Substitutions in a minibinder against a TusA-related sulfurtransferase

The target was a TusA-related sulfurtransferase from Vibrio.

Target sequence: MTEIQLDLVHERCPMSLLVVKRAFKQLTLNQLLSVRLADKSSVSDILQYLSKQNAQVDCLEERETTLIKIRKQDN

Starting binder: SPHDKEWIADYKILINKVKNLMKKHKNGDDAEELFEMNIDVAMDFEPVMLSMLREGGSKEARELAEKYFKVHHDLMKAVKQ

Folding the sequences together gives this model.
Amino acid sequence: MTEIQLDLVHERCPMSLLVVKRAFKQLTLNQLLSVRLADKSSVSDILQYLSKQNAQVDCLEERETTLIKIRKQDN
Amino acid sequence: SPHDKEWIADYKILINKVKNLMKKHKNGDDAEELFEMNIDVAMDFEPVMLSMLREGGSKEARELAEKYFKVHHDLMKAVKQ
Repeated sequence: MTEIQLDLVHERCPMSLLVVKRAFKQLTLNQLLSVRLADKSSVSDILQYLSKQNAQVDCLEERETTLIKIRKQDN
Repeated sequence: SPHDKEWIADYKILINKVKNLMKKHKNGDDAEELFEMNIDVAMDFEPVMLSMLREGGSKEARELAEKYFKVHHDLMKAVKQ
């Protein structure tokens, strides 16, 4: 099991979204993509993008950051 | 940077493309479609944004990038469900 970690705490959209979209497109079914973000509007944009994708998404609120865990679905 | 003129030109194009999408939104075009189009515009210019991040831009180029980031953000906010 491979976990790919993206630290985007110092980044915002559109750049954060582009990095996540690229990583998601390259993600395989047995990989976990973990994304850490600080910017709330970027979290919202990324979650909306992911909601249109065939993905399982878990969101964990941390003290000053948000952790999004993403798994690609094969259906 | 030898690419600075290109960065300035490309960010001006990006700003104009997003402003046109905002105009379409105000004219009643589908919000979900505009959300996707705003992302596609950013993806088409990804090499520009990555190269300027890597090499650093002039004050003018960076100010245009900030303006683009703002109009992109405003459109995303406007077209989100």

All structures and binding outcomes here were computed, and none has experimental backing.

The first candidate changed alanine 42 to glutamate, methionine 43 to phenylalanine and glutamate 66 to tyrosine. Its predicted binding was far worse than that of the starting design, which remained the incumbent. In the binder's second helix, Ala42 and Met43 had rested against the target's Leu18, with Met43 also reaching Lys21, while Glu66 had no steady partner. The variant could not be placed reliably, perhaps because larger side chains crowded that leucine.

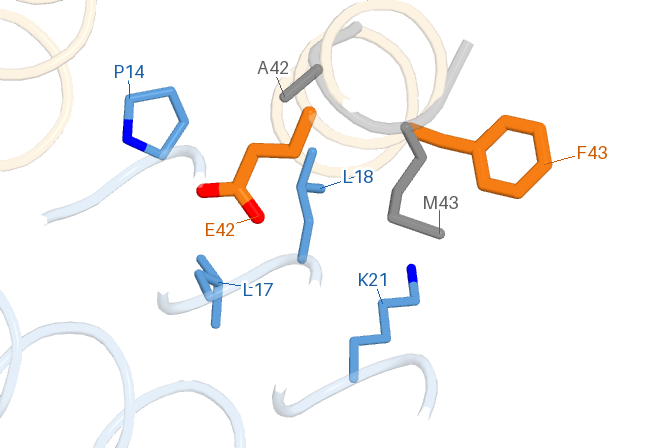
Methionine 43 to phenylalanine and alanine 42 to glutamate, overlaid on the incumbent's pose, with old side chains gray, new ones orange and target Pro14, Leu17, Leu18 and Lys21 blue. The close-ups each come from a single predicted structure, whose polar contacts are dashed; a bond that most other predictions lack is treated as absent in the text.

Changing leucine 53 to aspartate and histidine 73 to isoleucine yielded a binder expected to grip far less firmly than the incumbent. Leu53 had only grazed the target's Glu11, and His73 its Ser41. Repulsion between the new aspartate and Glu11 was conceivable, but no dependable pose emerged, and such light contacts explained little.

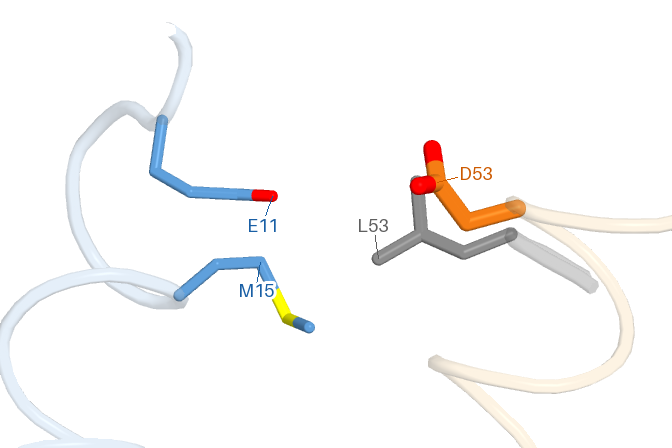
Leucine 53 to aspartate, beside target Glu11 and Met15.

In the model, aspartate 40 to glutamate, alanine 42 to valine and histidine 73 to threonine appeared to leave the binder far worse at binding. Asp40 had formed a salt bridge with the target's Lys21. Glutamate kept the charge but lengthened the side chain, and branched valine may have fitted poorly against the target's Leu18. With the pose uncertain, neither effect could be checked.

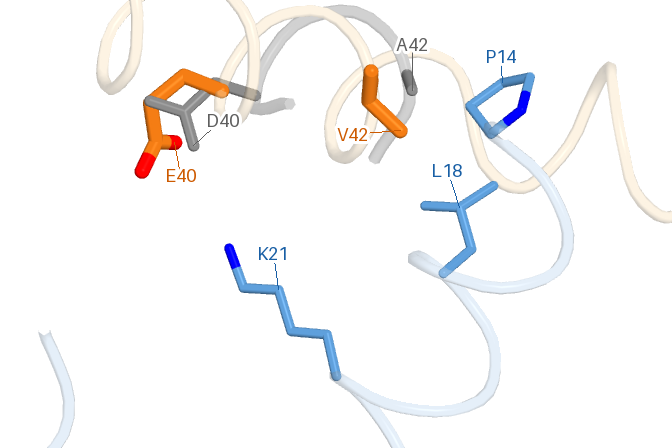
Alanine 42 to valine and aspartate 40 to glutamate, near target Pro14, Leu18 and Lys21.

Phenylalanine 35 to tyrosine, methionine 76 to tyrosine and lysine 80 to arginine amounted to a large predicted impairment. Phe35 had lain against the target's Gln48 and Tyr49, and Met76 against its Asp45. Lys80 had paired with that aspartate and hydrogen-bonded to neighbouring Ser44. All three replacements were bulkier, so the lack of a convincing complex suggested limited room.

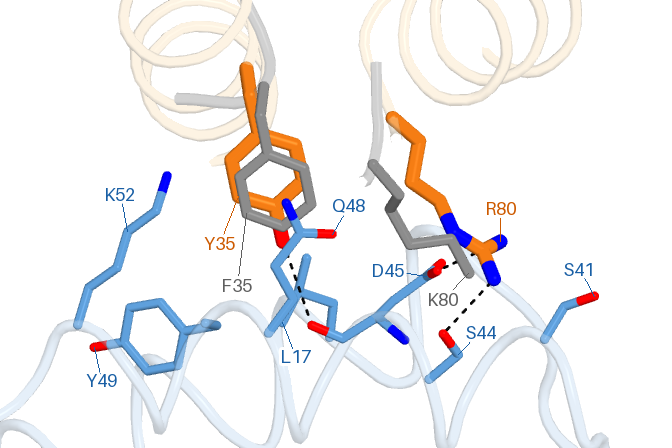
Lysine 80 to arginine and phenylalanine 35 to tyrosine, facing target Ser44, Asp45, Gln48 and Tyr49.

For the candidate with alanine 42 to asparagine, phenylalanine 69 to glutamine and glutamine 81 to threonine, computed binding was far worse. Ala42 and Phe69 had covered the target's Leu18 and Pro14 respectively, while Gln81 had only brushed its Gln48. Polar amides may have suited that nonpolar patch poorly, though there was no trustworthy pose to inspect.

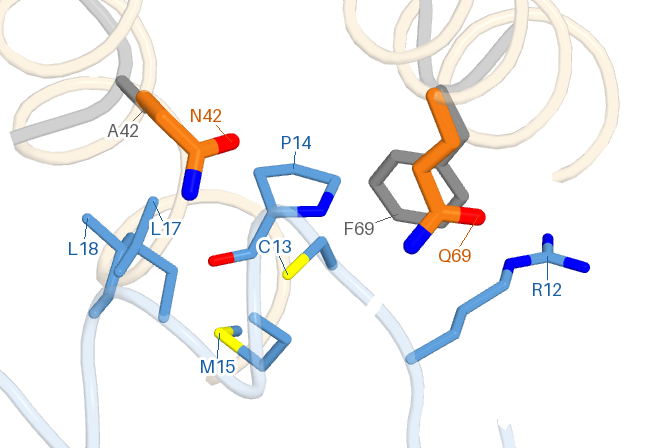
Alanine 42 to asparagine and phenylalanine 69 to glutamine, overlaid on the incumbent's pose near target Pro14 and Leu18.

Glutamate 46 to histidine, leucine 53 to tyrosine and methionine 76 to arginine gave a binder predicted to hold far less firmly. Tyr53 gained a hydrogen bond to the target's Glu11, and Arg76 engaged its Asp45 and the backbone of Ser41. However, His46 lacked the glutamate's salt bridge to target Arg22, and binder Asp40 lost its bridge to Lys21. These losses may have outweighed the new contacts.

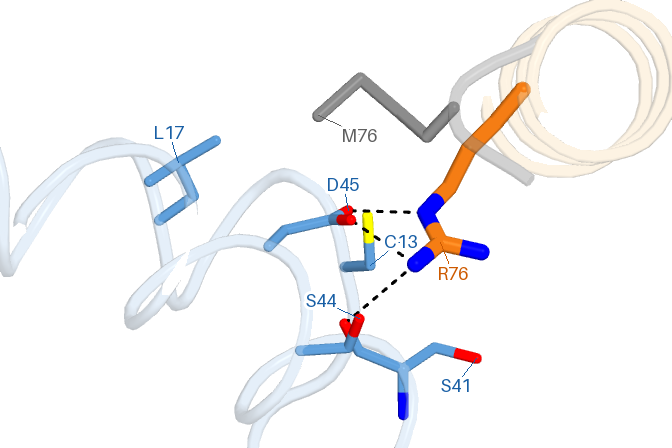
Methionine 76 to arginine, near target Ser41, Ser44 and Asp45.

As modelled, methionine 43 to arginine, glutamate 66 to aspartate and histidine 73 to tyrosine left the binder much poorer at binding. Arginine put a positive charge where methionine had met the target's Leu18 and Lys21. Repulsion from that lysine was plausible, but the complex was poorly defined and the other substitutions could have contributed.

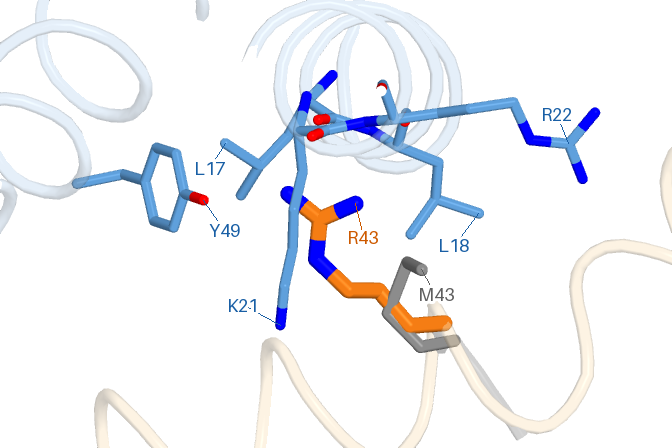
Methionine 43 to arginine, overlaid on the incumbent's pose near target Leu18, Lys21 and Arg22.

For phenylalanine 35 to methionine, glutamate 46 to tyrosine and histidine 73 to glutamine, the prediction was a severe impairment. This candidate gave up both the aromatic ring against the target's Tyr49 and the carboxylate paired with its Arg22, and it found no clear placement. Both replacements of Glu46 had removed its charge, hinting that the salt bridge mattered.

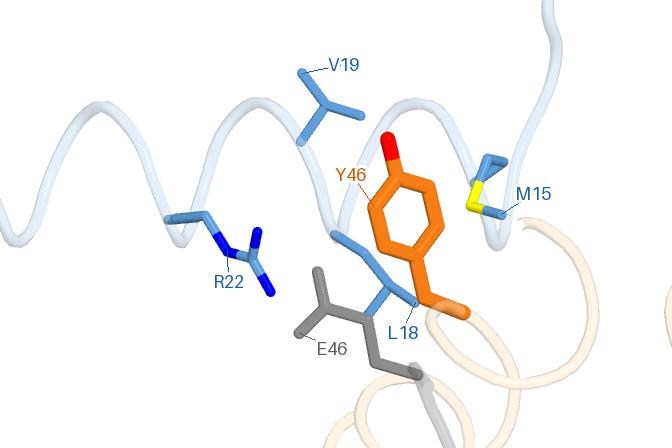
Glutamate 46 to tyrosine, overlaid on the incumbent's pose near target Met15, Leu18 and Arg22.

With isoleucine 39 to serine and tyrosine 68 to methionine, the interface was predicted to be far weaker. Ile39 had sat against the target's Leu17, and Tyr68 against its Pro14. Small, polar serine probably left the leucine uncovered, although the docking was too uncertain to show it.

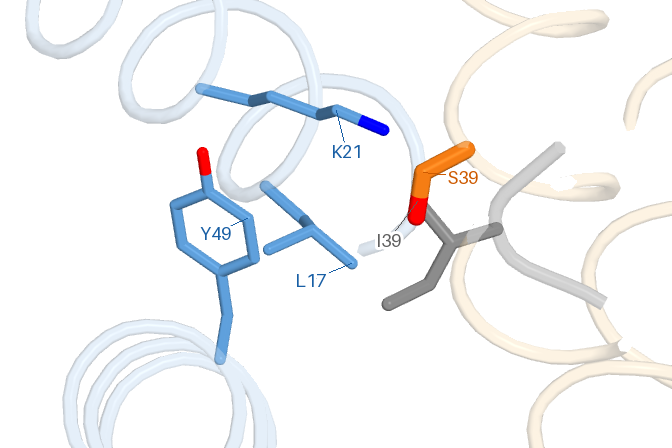
Isoleucine 39 to serine, beside target Leu17, Lys21 and Tyr49.

Glutamate 32 to glycine and glutamate 36 to aspartate yielded a binder expected to grip more firmly than the incumbent. Glu32 had formed a salt bridge with the target's Lys52, while Glu36 had no steady partner. Now Asp36 supplied the bridge and the backbone of Gly32 hydrogen-bonded to the same lysine, possibly holding it more precisely. This candidate became the incumbent, and both substitutions were carried forward.

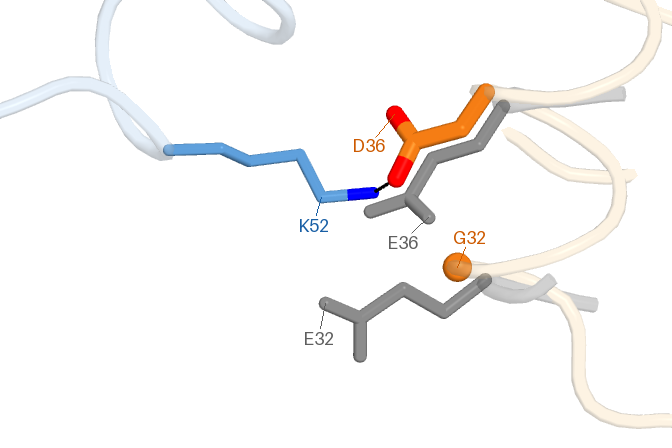
Glutamate 32 to glycine and glutamate 36 to aspartate, around target Lys52.

In the model, aspartate 36 to serine, alanine 42 to isoleucine and lysine 80 to glycine appeared to make binding far worse. They removed the charges paired with the target's Lys52 and Asp45 and added bulk against its Leu18. Any of these could have explained why no reliable pose remained.

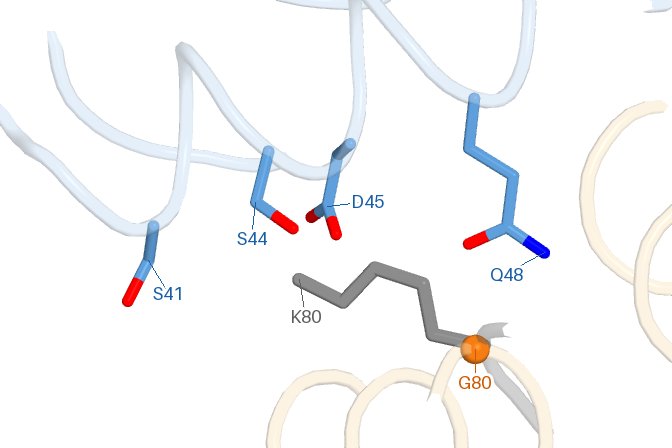
Lysine 80 to glycine, near target Ser44, Asp45 and Gln48.

Methionine 43 to leucine with lysine 80 to histidine came out as a large computed impairment. Leu43 touched the target's Leu17 instead of Leu18, and His80 merely skimmed its Ser44, without the lysine's bridge to Asp45. The whole binder shifted, gaining some contacts but losing those from Gly32 to target Lys52 and from Phe35 to target Tyr49. Histidine, shorter and mostly neutral, was probably a poor stand-in for lysine.

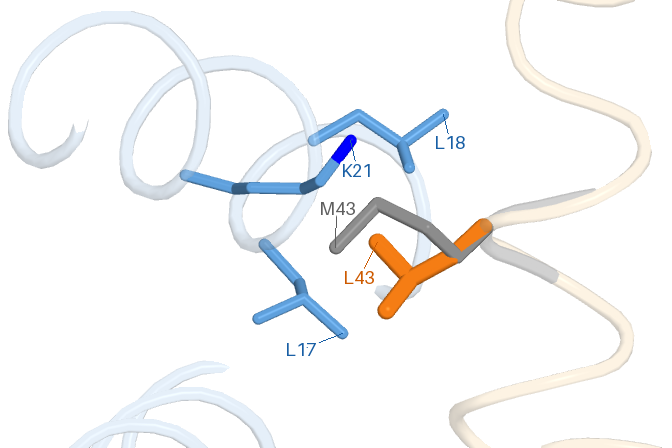
Methionine 43 to leucine, with the incumbent overlaid on the new pose near target Leu17, Leu18 and Lys21.

For the candidate with aspartate 40 to glutamine and tyrosine 68 to methionine, predicted binding was much worse. Neutral glutamine could not keep the salt bridge to the target's Lys21, while Tyr68 had only brushed its Pro14 in this incumbent. No credible pose emerged, and the old contacts did not fully explain so large a drop.

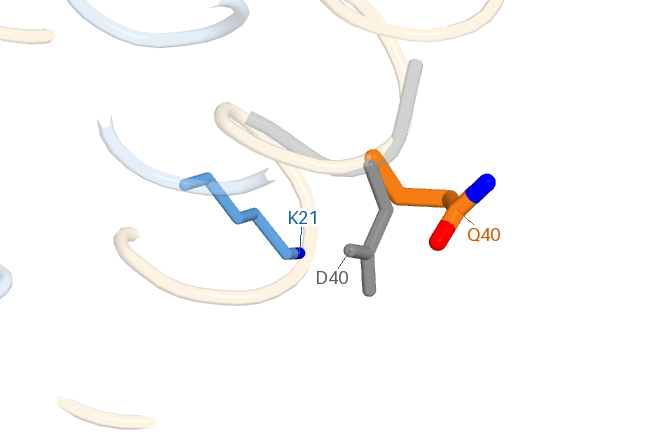
Aspartate 40 to glutamine, overlaid on the incumbent's pose beside target Lys21.

Aspartate 36 to glutamate, leucine 50 to phenylalanine and phenylalanine 69 to proline produced a far looser predicted grip. The original residues had contacted the target's Lys52, Met15 and Pro14 respectively. Proline lacks the amide hydrogen that a helix needs and may have distorted the binder's third helix, but the complex was too uncertain to assign a cause.

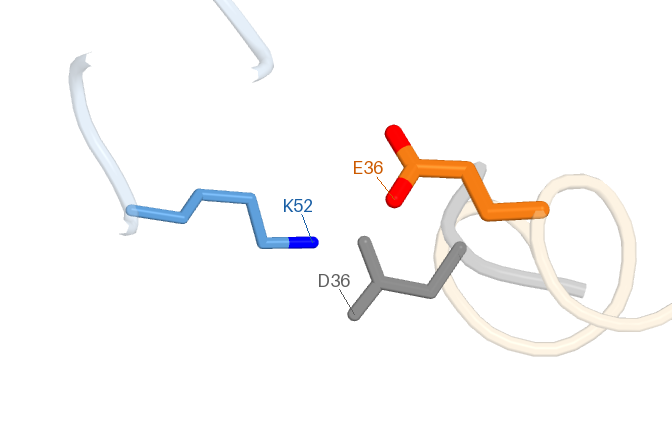
Aspartate 36 to glutamate, overlaid on the incumbent's pose beside target Lys52.

As modelled, isoleucine 39 to methionine, phenylalanine 69 to glycine and histidine 72 to valine left the binder far less able to bind. Ile39 had nestled against the target's Leu17 and Tyr49, and the rings of Phe69 and His72 against its Pro14. Losing both rings to residues that favor helices less may have contributed to the lack of a settled pose.

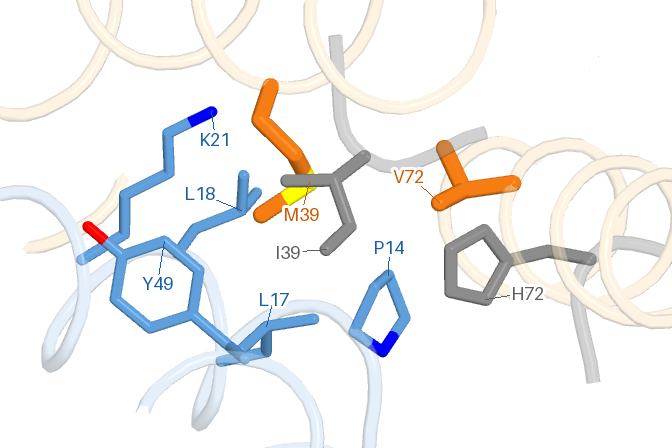
Isoleucine 39 to methionine and histidine 72 to valine, near target Pro14, Leu17 and Tyr49.

Lysine 5 to glutamate, methionine 49 to glutamate and phenylalanine 69 to methionine amounted to a large predicted improvement. Position 5 had no steady target contact before or after, and Glu49 lay against the target's Met15 as methionine had. Met69 only grazed target Arg12, Cys13 and Pro14, but binder Ala42 and Phe45 now met that proline, and Phe35 reached target Lys52. Meanwhile, binder Asp40 lost its salt bridge and Met43 its packing. The second helix may have settled more closely onto the proline, though no substitution could be credited alone. All three were kept.

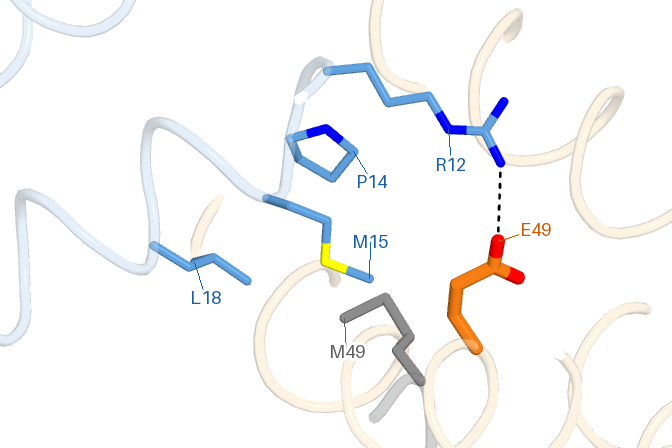
Methionine 49 to glutamate, near target Arg12, Pro14, Met15 and Leu18.

That candidate was the best overall, predicted to bind far better than the start, and it carried Glu5, Gly32, Asp36, Glu49 and Met69.

Final binder: SPHDEEWIADYKILINKVKNLMKKHKNGDDAGELFDMNIDVAMDFEPVELSMLREGGSKEARELAEKYMKVHHDLMKAVKQ

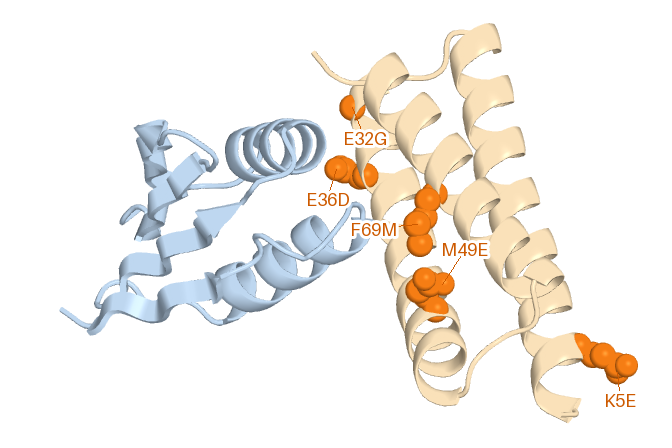
The final complex, with the target pale blue, the binder pale orange and side chains that differ from the start as orange spheres.

The predictions favored a binder that covered the target's nonpolar Pro14, Met15, Leu17 and Leu18, using hydrophobic Ile39 and Phe45, a small Ala42, the ring of His72 and the side chains of Glu46 and Glu49. Nearby, aromatic Phe35 lay against the target's Gln48, Tyr49 and Lys52, and flexible Met76 against its Asp45. Complementary charges surrounded this core, with binder Asp36, Glu46, Glu66 and Lys80 pairing with target Lys52, Arg22, Arg12 and Asp45 respectively. The Gly32 backbone and His73 added hydrogen bonds to target Lys52 and Ser41.

The predictions disfavored candidates that enlarged Ala42, removed the charge of Glu46, or replaced Phe35, Ile39, Met43, His73, Met76 or Lys80, even conservatively. Position 69 accepted methionine, whereas glutamine, glycine and proline appeared only in candidates with far weaker predicted binding. Because substitutions always came in groups, each of these preferences remained an inference.